Substitutions in a minibinder against a HEPN domain-containing protein

The surface that the binder covered on its target, a HEPN domain-containing protein, was formed by helices and adjoining loops, with aromatic side chains lying among charged ones. All structures and binding outcomes here were computed, not measured.

Target sequence: MKKNREEALRWLDQAEYDLESAKRNYENEIYAYACFMCEQSAQKTLKAYLYFKGERYIWEHSIQKLVEKCKNYDEEITKFLTTGAILDKYYLTTRYPDAIAPPAVPYQSFTRKEAEEAIHLTSELFLFVKNKIIV

Starting minibinder, 94 residues: QPPSFEKLMKKLEELKKAIKKYSKSDDPDRDLQLASLKNELEEFRSALRIYGEDIEEQDDDGDTEEELEEEAILVAEYNEVLAEVREAFRALRQ

Computed backbone of the complex, before any changes:
């Protein structure tokens, strides 16, 4: 449906912006923001796919659960279940600071390696979904 | 299956409370929490568009006028919450 594609493209555009923001934050050594922006990008990427497939009222925020929903349309996407488990950590720690033990705070708890991994995993997921929607 | 008007209003009320909490917070993760809430508002914007489409696609019974009024209330409340988020983000960058 044309409206499904238009909504999917809007979410995909937002996902790309978040991924680019993650890369900029990584370059500036702001690793908490880089990881968070990757989580946001991946979440929006999967919502773009689900809107493209005609889903409505998508309230799920877990990337792993969103991948499971996408599996009903494309089994190949299951290769991103581990990606979802990894990136979901960044949603919880940034949204629920109690998930990080005191005295640590979120901005101090993220490493260069975590941000690099998050960007790599998110980029692979984004390109996979982009190729399904645009092609 | 579309959510009811009451469920959608309740969700907006929850988002409004969360935004008010974090817009006044000195928490170091305040900006990340507001970014997450902004994403939830974009989800809501998509849901409102679909809700309006579902009303337009329904048959000609009299409930359509009442549903249009409910949509207008949801849109107005959404715009208020969105404005609060945008202001909170602007304050963070200063």
């Amino acid at each position: 449906m044309k409206k499904n594609r238009e909504e999917a493209l809007r979410w995909l555009d937002q996902a790309e912006y978040d991924l680019e923001s993650a890369k900029r934050n990584y370059e500036n050594e702001i690793y908490a923001y880089a990881c968070f922006m990757c989580e946001q990008s991946a979440q929006k990427t999967l919502k773009a796919y689900l809107y493209f497939k005609g889903e409505r009222y998508i309230w799920e925020h877990s990337i792993q659960k969103l991948v499971e929903k996408c599996k009903n349309y494309d089994e190949e996407i299951t290769k991103f279940l581990t990606t979802g488990a990894i990136l979901d950590k960044y949603y919880l720690t940034t949204r629920y600071p109690d998930a990080i033990a005191p005295p640590a705070v979120p901005y101090q708890s993220f490493t260069r390696k975590e941000a690099e991994e998050a960007i790599h995993l998110t980029s692979e997921l984004f390109l996979f979904v982009k190729n399904k929607i645009i092609v | 299956q579309p959510p009811s008007f009451e469920k959608l209003m309740k969700k907006l009320e929850e988002l409004k409370k969360a935004i008010k909490k974090y817009s006044k917070s000195d928490d170091p993760d305040r900006d990340l929490q507001l970014a997450s809430l902004k994403n939830e508002l974009e989800e809501f914007r998509s849901a409102l568009r679909i809700y309006g489409e579902d009303i337009e696609e329904q048959d000609d019974d009299g409930d359509t006028e009442e549903e249009l009024e409910e949509e207008a209330i949801l849109v107005a409340e959404y715009n208020e919450v969105l404005a609060e988020v945008r202001e909170a983000f602007r304050a963070l960058r200063q």

Each trial modified the parent, meaning the best design so far, and was compared with it. Substitutions were always in the binder.

1. Lys11Asn/Glu43Lys changed one residue each in helices 1 and 2. Their original contacts were unknown because the starting design had no reliable pose. Computed binding went down. The variant could not be placed reliably either, so no contact explained the result.

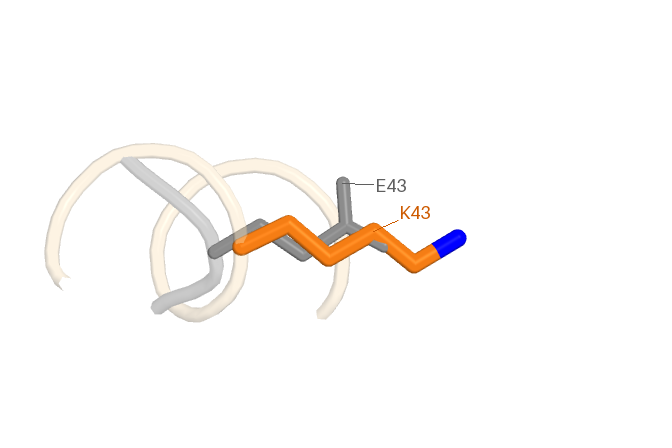
Glu43Lys, with the parent overlaid on the variant's pose, the old side chain gray and the new orange; target residues, otherwise blue, are too distant to be drawn. The close-ups each come from a single predicted structure, whose polar contacts are dashed; a bond that most other predictions lack is treated as absent in the text.

2. Tyr22His/Glu53Trp replaced an aromatic residue in helix 1 and an acid in helix 2, neither with known partners. The variant was a poorer predicted binder. Its placement remained uncertain, as did the cause.

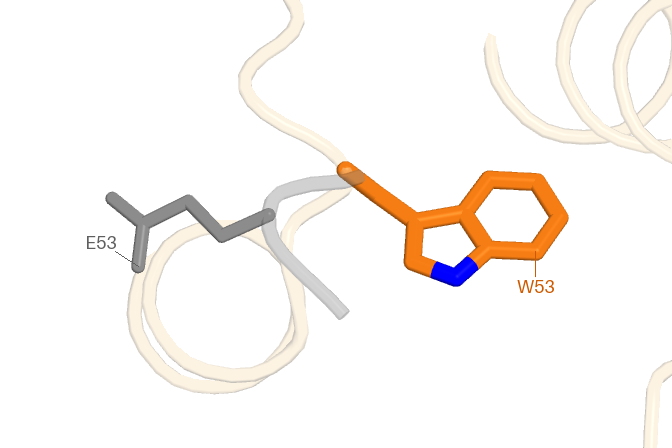
Glu53Trp, with the parent overlaid on the variant's pose and no target residue nearby.

3. Asp54Glu lengthened a helix 2 acid whose contacts were undefined. Predicted affinity was lower. The charge was unchanged, and no dependable pose emerged to show why length might matter.

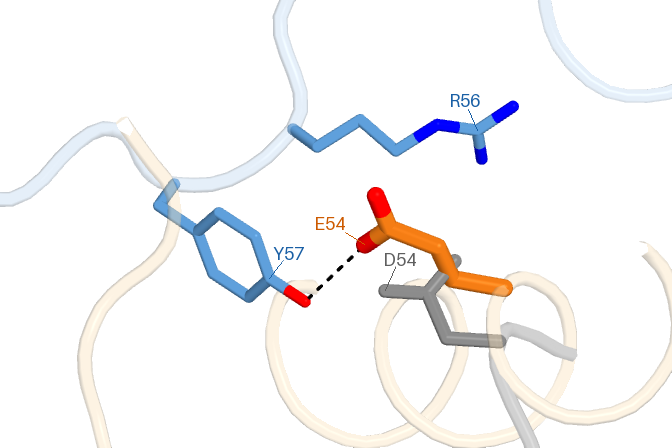
Asp54Glu beside target Arg56 and Tyr57.

4. Leu32Met exchanged a branched helix 2 side chain, with no assignable contacts, for a more flexible one. The substitution was predicted to impair binding. Again the complex was too uncertain to interpret.

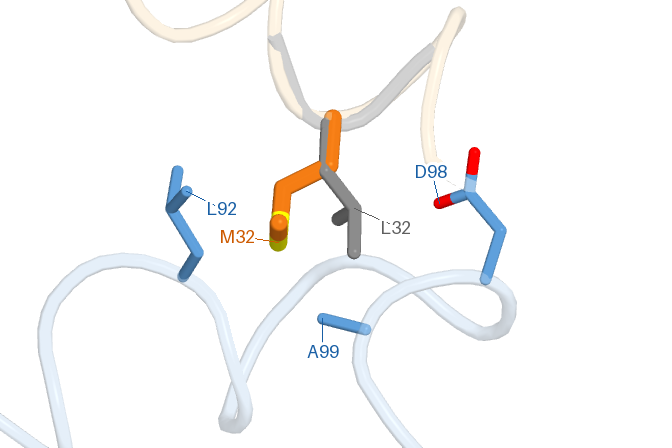
Leu32Met near target Leu92, Asp98 and Ala99, with the parent overlaid on the variant's pose.

5. Asp29Phe/Glu42Gln replaced two acids without known partners, one in a loop and one in helix 2. The modelled interaction got stronger, and this variant became the parent. In a now credible pose, Phe29 rested against target Ile100, Ala104, Val105 and Pro106, while Gln42 hydrogen-bonded to target Lys44. Covering a hydrophobic patch may have helped, but neither substitution was tested alone.

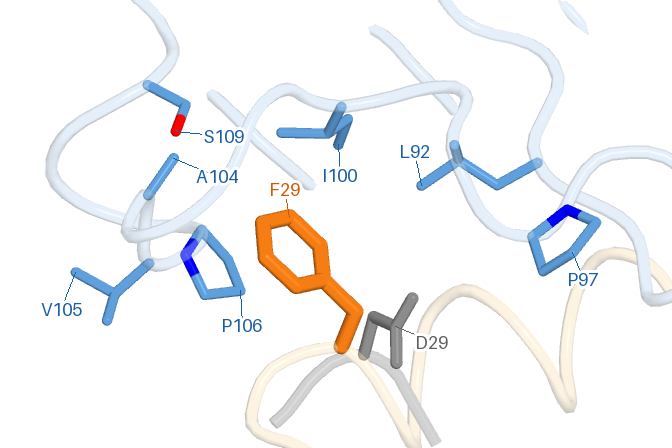
Asp29Phe with target Ile100, Ala104, Val105 and Pro106.

6. Leu32Val/Ser46Met altered helix 2, where Leu32 lay against target Tyr33, Phe36 and Leu92, and Ser46 hydrogen-bonded to target Glu7 and Trp11. Computed binding went down sharply. The pose became unreliable. Valine may have underfilled the hydrophobic site, or methionine may have crowded a small polar one.

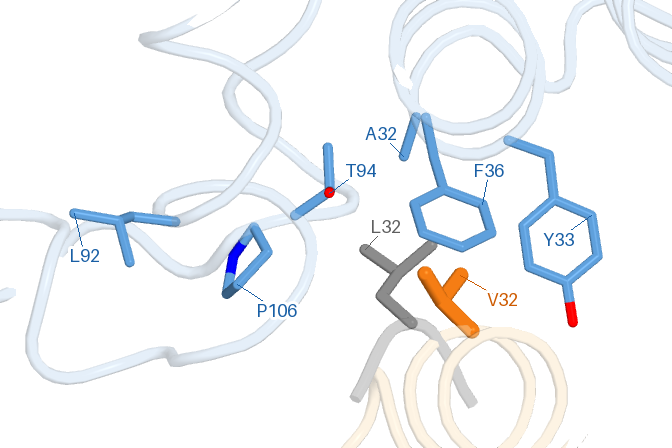
Leu32Val among target Tyr33, Phe36 and Leu92.

7. Pro28Ala/Asp54Gly replaced a loop proline touching target Pro106 and an aspartate that formed a salt bridge with target Arg56 and a hydrogen bond with Tyr57. Predicted affinity was much lower. No trustworthy placement remained. Both substitutions allow more backbone freedom, which could have loosened the loop or helix.

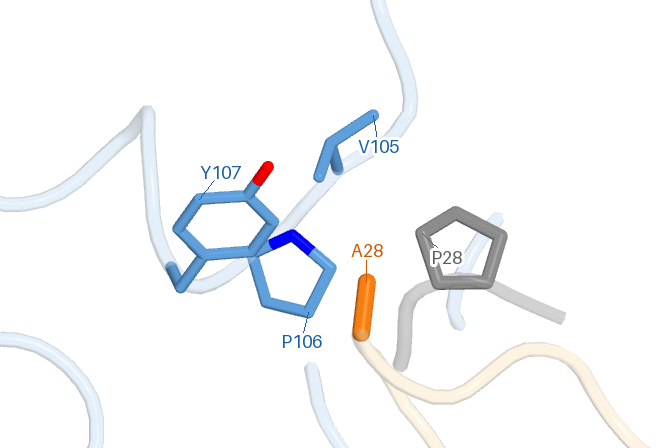
Pro28Ala near target Val105, Pro106 and Tyr107.

8. Ala18Thr/Phe44Leu changed a helix 1 alanine with no lasting target contact and a helix 2 ring resting on target Trp59. The modelled interaction got weaker. Thr18 found no steady partner, and Leu44 still met Trp59. Binder Leu32 gained contact with target Thr94, but binder Glu40 lost its hydrogen bond to target Tyr91. Leucine may have covered the tryptophan less well, or threonine may have disturbed helix 1.

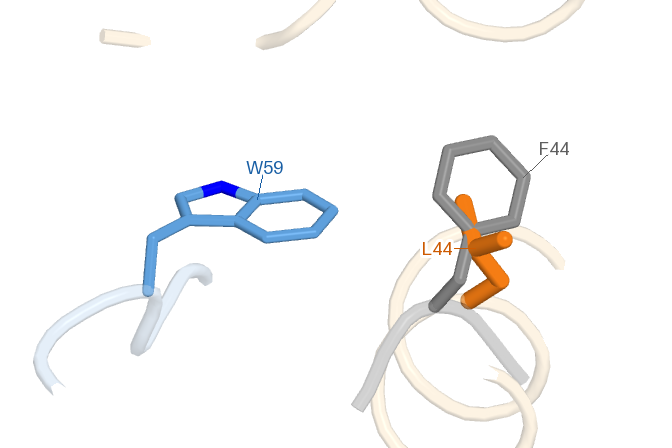
Phe44Leu beside target Trp59.

9. Ile50Phe put a ring in helix 2 where isoleucine touched target Tyr51, Arg56 and Tyr57. The variant was a far better predicted binder and became the parent. Phe50 kept those partners and also reached target Lys3, Asn4 and Glu7, suggesting that the larger ring bridged the target's first helix and the Tyr57 loop. Binder Arg49 gained a salt bridge to target Glu6. These gains apparently outweighed lost hydrogen bonds from binder Asn39 and Glu40, and the approach of binder Arg45 to the like-charged target Arg10.

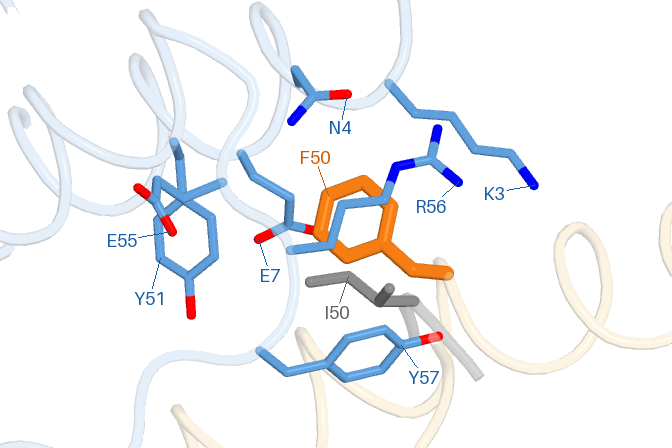
Ile50Phe with target Lys3, Asn4, Glu7, Tyr51, Arg56 and Tyr57.

10. Asp31Asn/Glu53Val neutralized two helix 2 acids. Asp31 had hydrogen-bonded to target Tyr33, and Glu53 had paired with target Arg56. The combination was predicted to impair binding severely. The binder no longer had a well-defined position, perhaps because one or both charges had helped to orient it.

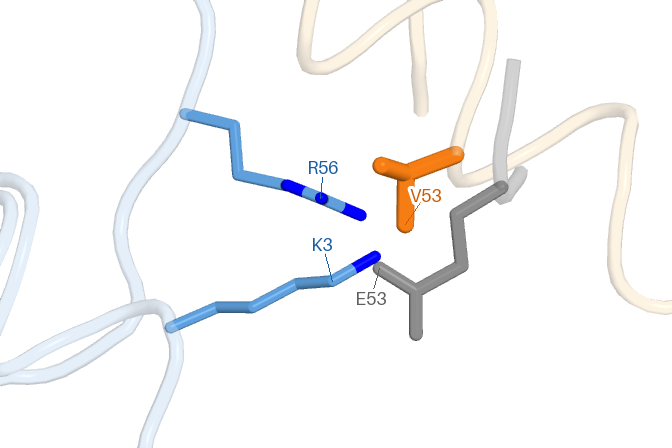
Glu53Val near target Lys3 and Arg56.

11. Asp54Ser removed the carboxylate that engaged target Arg56 and Tyr57. Computed binding was essentially unchanged, and the parent was kept. Ser54 had no persistent partner, binder Phe50 slipped from target Lys3 and Asn4, and binder Asn39 met target Lys44. The Asp54 salt bridge therefore seemed dispensable.

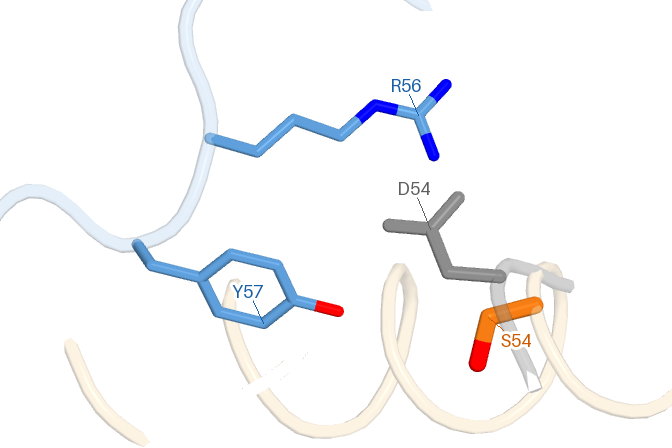
Asp54Ser beside target Arg56 and Tyr57.

12. Pro3Val/Asp54Glu changed a loop proline lying on target Tyr57 and the aspartate bonded to target Arg56 and Tyr57. The modelled interaction got much weaker. Both new residues still touched Tyr57, but the salt bridge disappeared, binder Pro2 left Tyr57, and binder Phe50 left target Lys3 and Asn4. Since serine had shed the same bridge without penalty, the missing proline or glutamate's extra length seemed likelier causes.

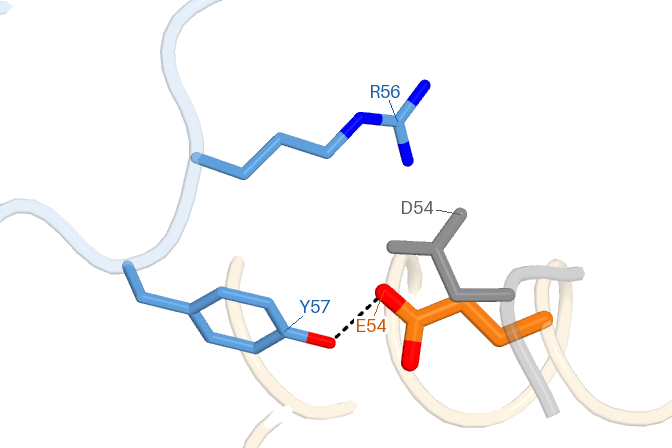
Asp54Glu with target Arg56 and Tyr57.

13. Gln33Arg lengthened a helix 2 residue that only grazed target Leu92 and Thr94. Predicted affinity held roughly level, so the parent stayed. Arg33 hydrogen-bonded to the backbone of target Thr93 and lay against Thr94 and Pro97. The cost of ordering and desolvating arginine may have offset these contacts.

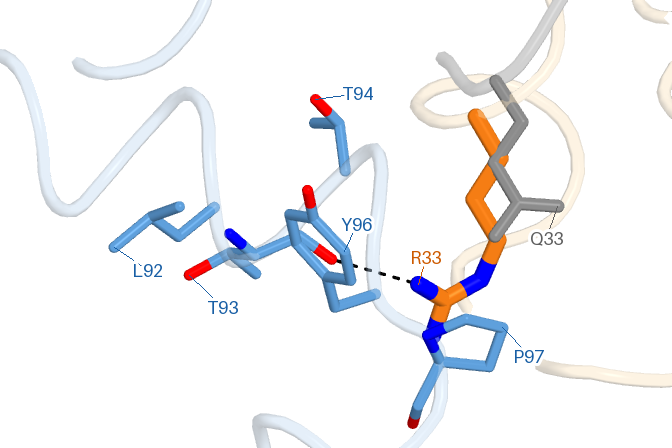
Gln33Arg near target Thr93, Thr94 and Pro97.

14. Gln42Leu/Glu43Lys changed the middle of helix 2. Gln42 had touched target Trp11 and hydrogen-bonded to Gln14, while Glu43 had paired with target Lys47 and hydrogen-bonded to His61. The result was a far poorer predicted binder, with no reliable pose. Repulsion between Lys43 and target Lys47 was a plausible cause, although Leu42 could have contributed.

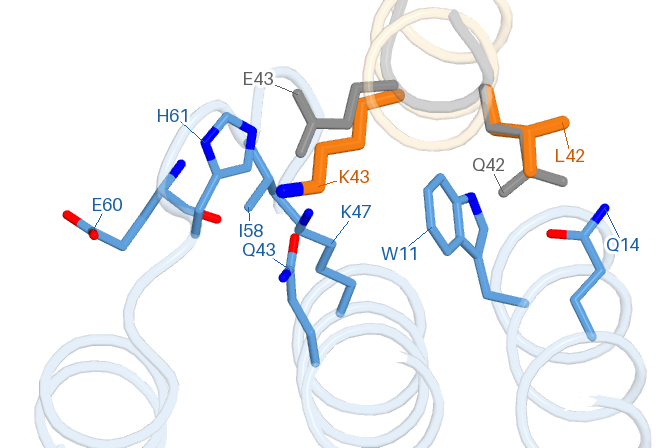
Gln42Leu/Glu43Lys overlaid on the parent's pose, near target Trp11, Gln14, Lys47 and His61.

15. Lys11Arg/Asp31Glu preserved the charges of a helix 1 lysine touching target Trp59 and a helix 2 aspartate hydrogen-bonded to target Tyr33. Computed binding went up, and both substitutions were carried forward. Arg11 lay on Trp59, though close to the positive target Arg95, and Glu31 kept the hydrogen bond. Binder Glu53 gained a salt bridge to target Lys3. That bridge, or arginine's flat group against the tryptophan, may have helped, but the substitutions were not separated.

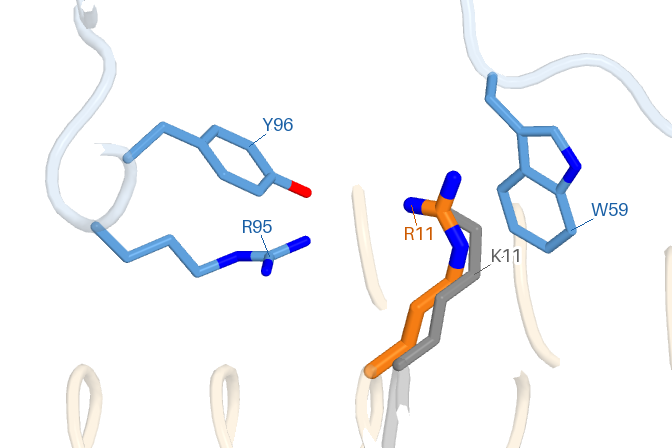
Lys11Arg with target Trp59, Arg95 and Tyr96.

16. Arg45Ala/Phe50Ile removed the helix 2 arginine beside target Arg10 and the ring spanning target Lys3, Glu7, Tyr51, Arg56 and Tyr57. Predicted affinity was lower. Ala45 made no steady contact, Ile50 held only Arg56 and Tyr57, and binder Arg49 lost its bridge to target Glu6. In line with trial 9, losing the ring probably cost more than any relief of repulsion returned.

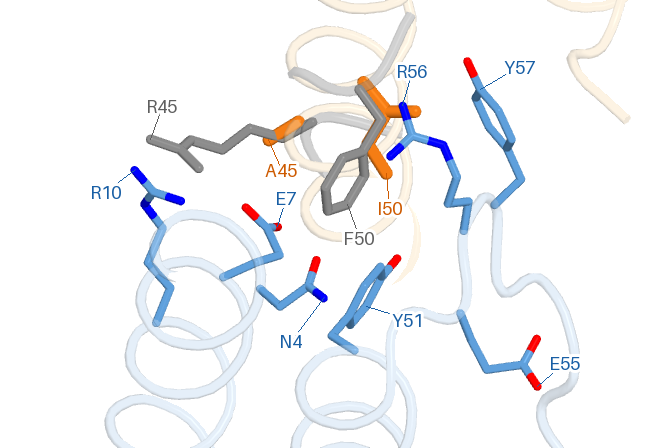
Arg45Ala/Phe50Ile with target Glu7, Arg10, Tyr51, Arg56 and Tyr57.

17. Asn39Ser shortened a helix 2 residue that hydrogen-bonded to target Gln43 and touched Lys44. The modelled interaction was about as strong as before, and the parent remained. Ser39 only brushed target Trp11, Gln40 and Lys44, suggesting that the asparagine's hydrogen bond added little overall.

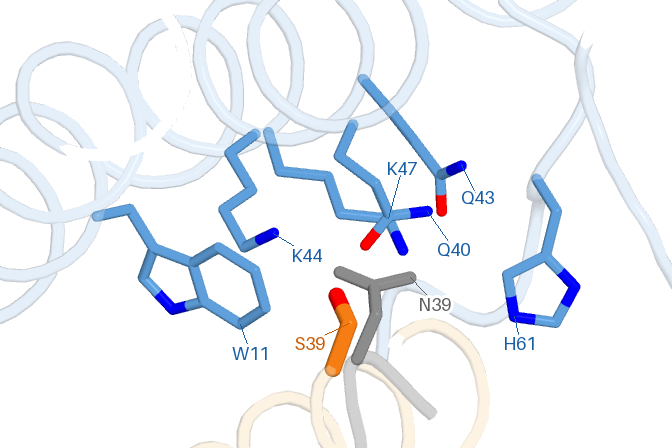
Asn39Ser among target Trp11, Gln40, Gln43 and Lys44.

18. Ser36Gln/Glu43Asp lengthened a helix 2 serine bonded to the backbone of target Leu92 and shortened the acid contacting target Trp11, Lys47, Trp59 and His61. Computed binding barely moved, and neither substitution was kept. Gln36 hydrogen-bonded to the backbones of target Tyr90 and Leu92. Asp43 retained the Lys47 salt bridge and Trp59 contact but lost the others. Both changes may have been neutral, or they may have cancelled.

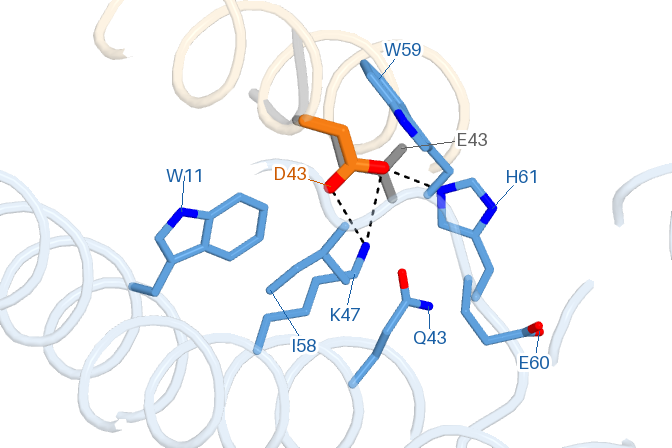
Glu43Asp near target Trp11, Lys47, Trp59 and His61.

19. Ser36Pro/Glu53Gln replaced the serine bonded to target Leu92 and the glutamate paired with target Lys3 and Arg56. Predicted affinity was far lower. Pro36 touched target Tyr91 and Thr93 without a hydrogen bond, Gln53 merely rested on Lys3, and binder Glu31 lost its bond to target Tyr33. Proline may have distorted helix 2, and the missing salt bridges may also have mattered.

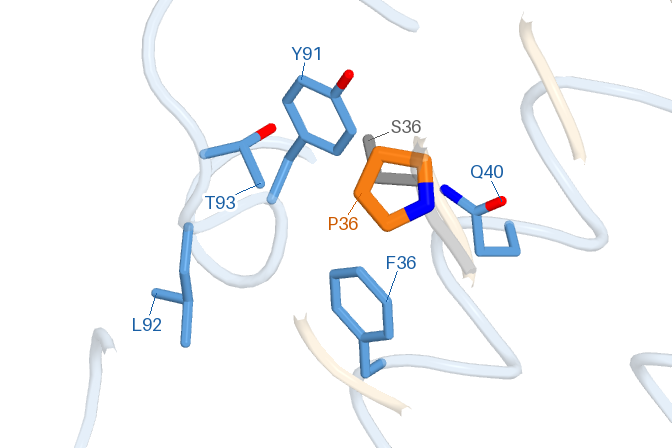
Ser36Pro with target Tyr91, Leu92 and Thr93.

The best design came from trial 15 and carried Lys11Arg/Asp29Phe/Asp31Glu/Glu42Gln/Ile50Phe. It was a far better predicted binder than the start, with a confidently modelled interface.

Final sequence: QPPSFEKLMKRLEELKKAIKKYSKSDDPFRELQLASLKNELQEFRSALRFYGEDIEEQDDDGDTEEELEEEAILVAEYNEVLAEVREAFRALRQ

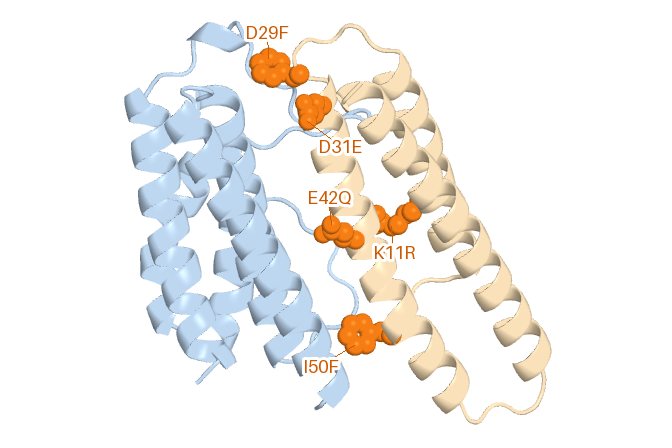
The final complex, with the target pale blue, the binder pale orange and side chains differing from the start as orange spheres.

Overall, the predictions favored a binder whose helix 2 carried most of the interface. The clearest preference was for phenylalanine over isoleucine at binder position 50, between the target's first helix and Tyr57 loop. Other preferences rested on contacts and paired substitutions, so were less certain. They included acids at binder positions 43, facing target Lys47, and 53, facing target Lys3 and Arg56, along with hydrogen-bonding side chains at 31, 36 and 46. Binder Leu32 covered target Tyr33, Phe36 and Leu92, while binder Arg11 and Phe44 covered target Trp59. Binder Gln42 ended up on target Trp11, and binder Phe29 on target Tyr107 and Phe110.

Serine was tolerated at binder positions 39 and 54, and extra contacts at 33 brought no predicted gain. With the same caution about pairs, the predictions argued against a positive charge at 43, an uncharged residue at 53, bulk at 46, replacing Leu32, removing the prolines at 3 and 28, and putting proline or glycine into helix 2.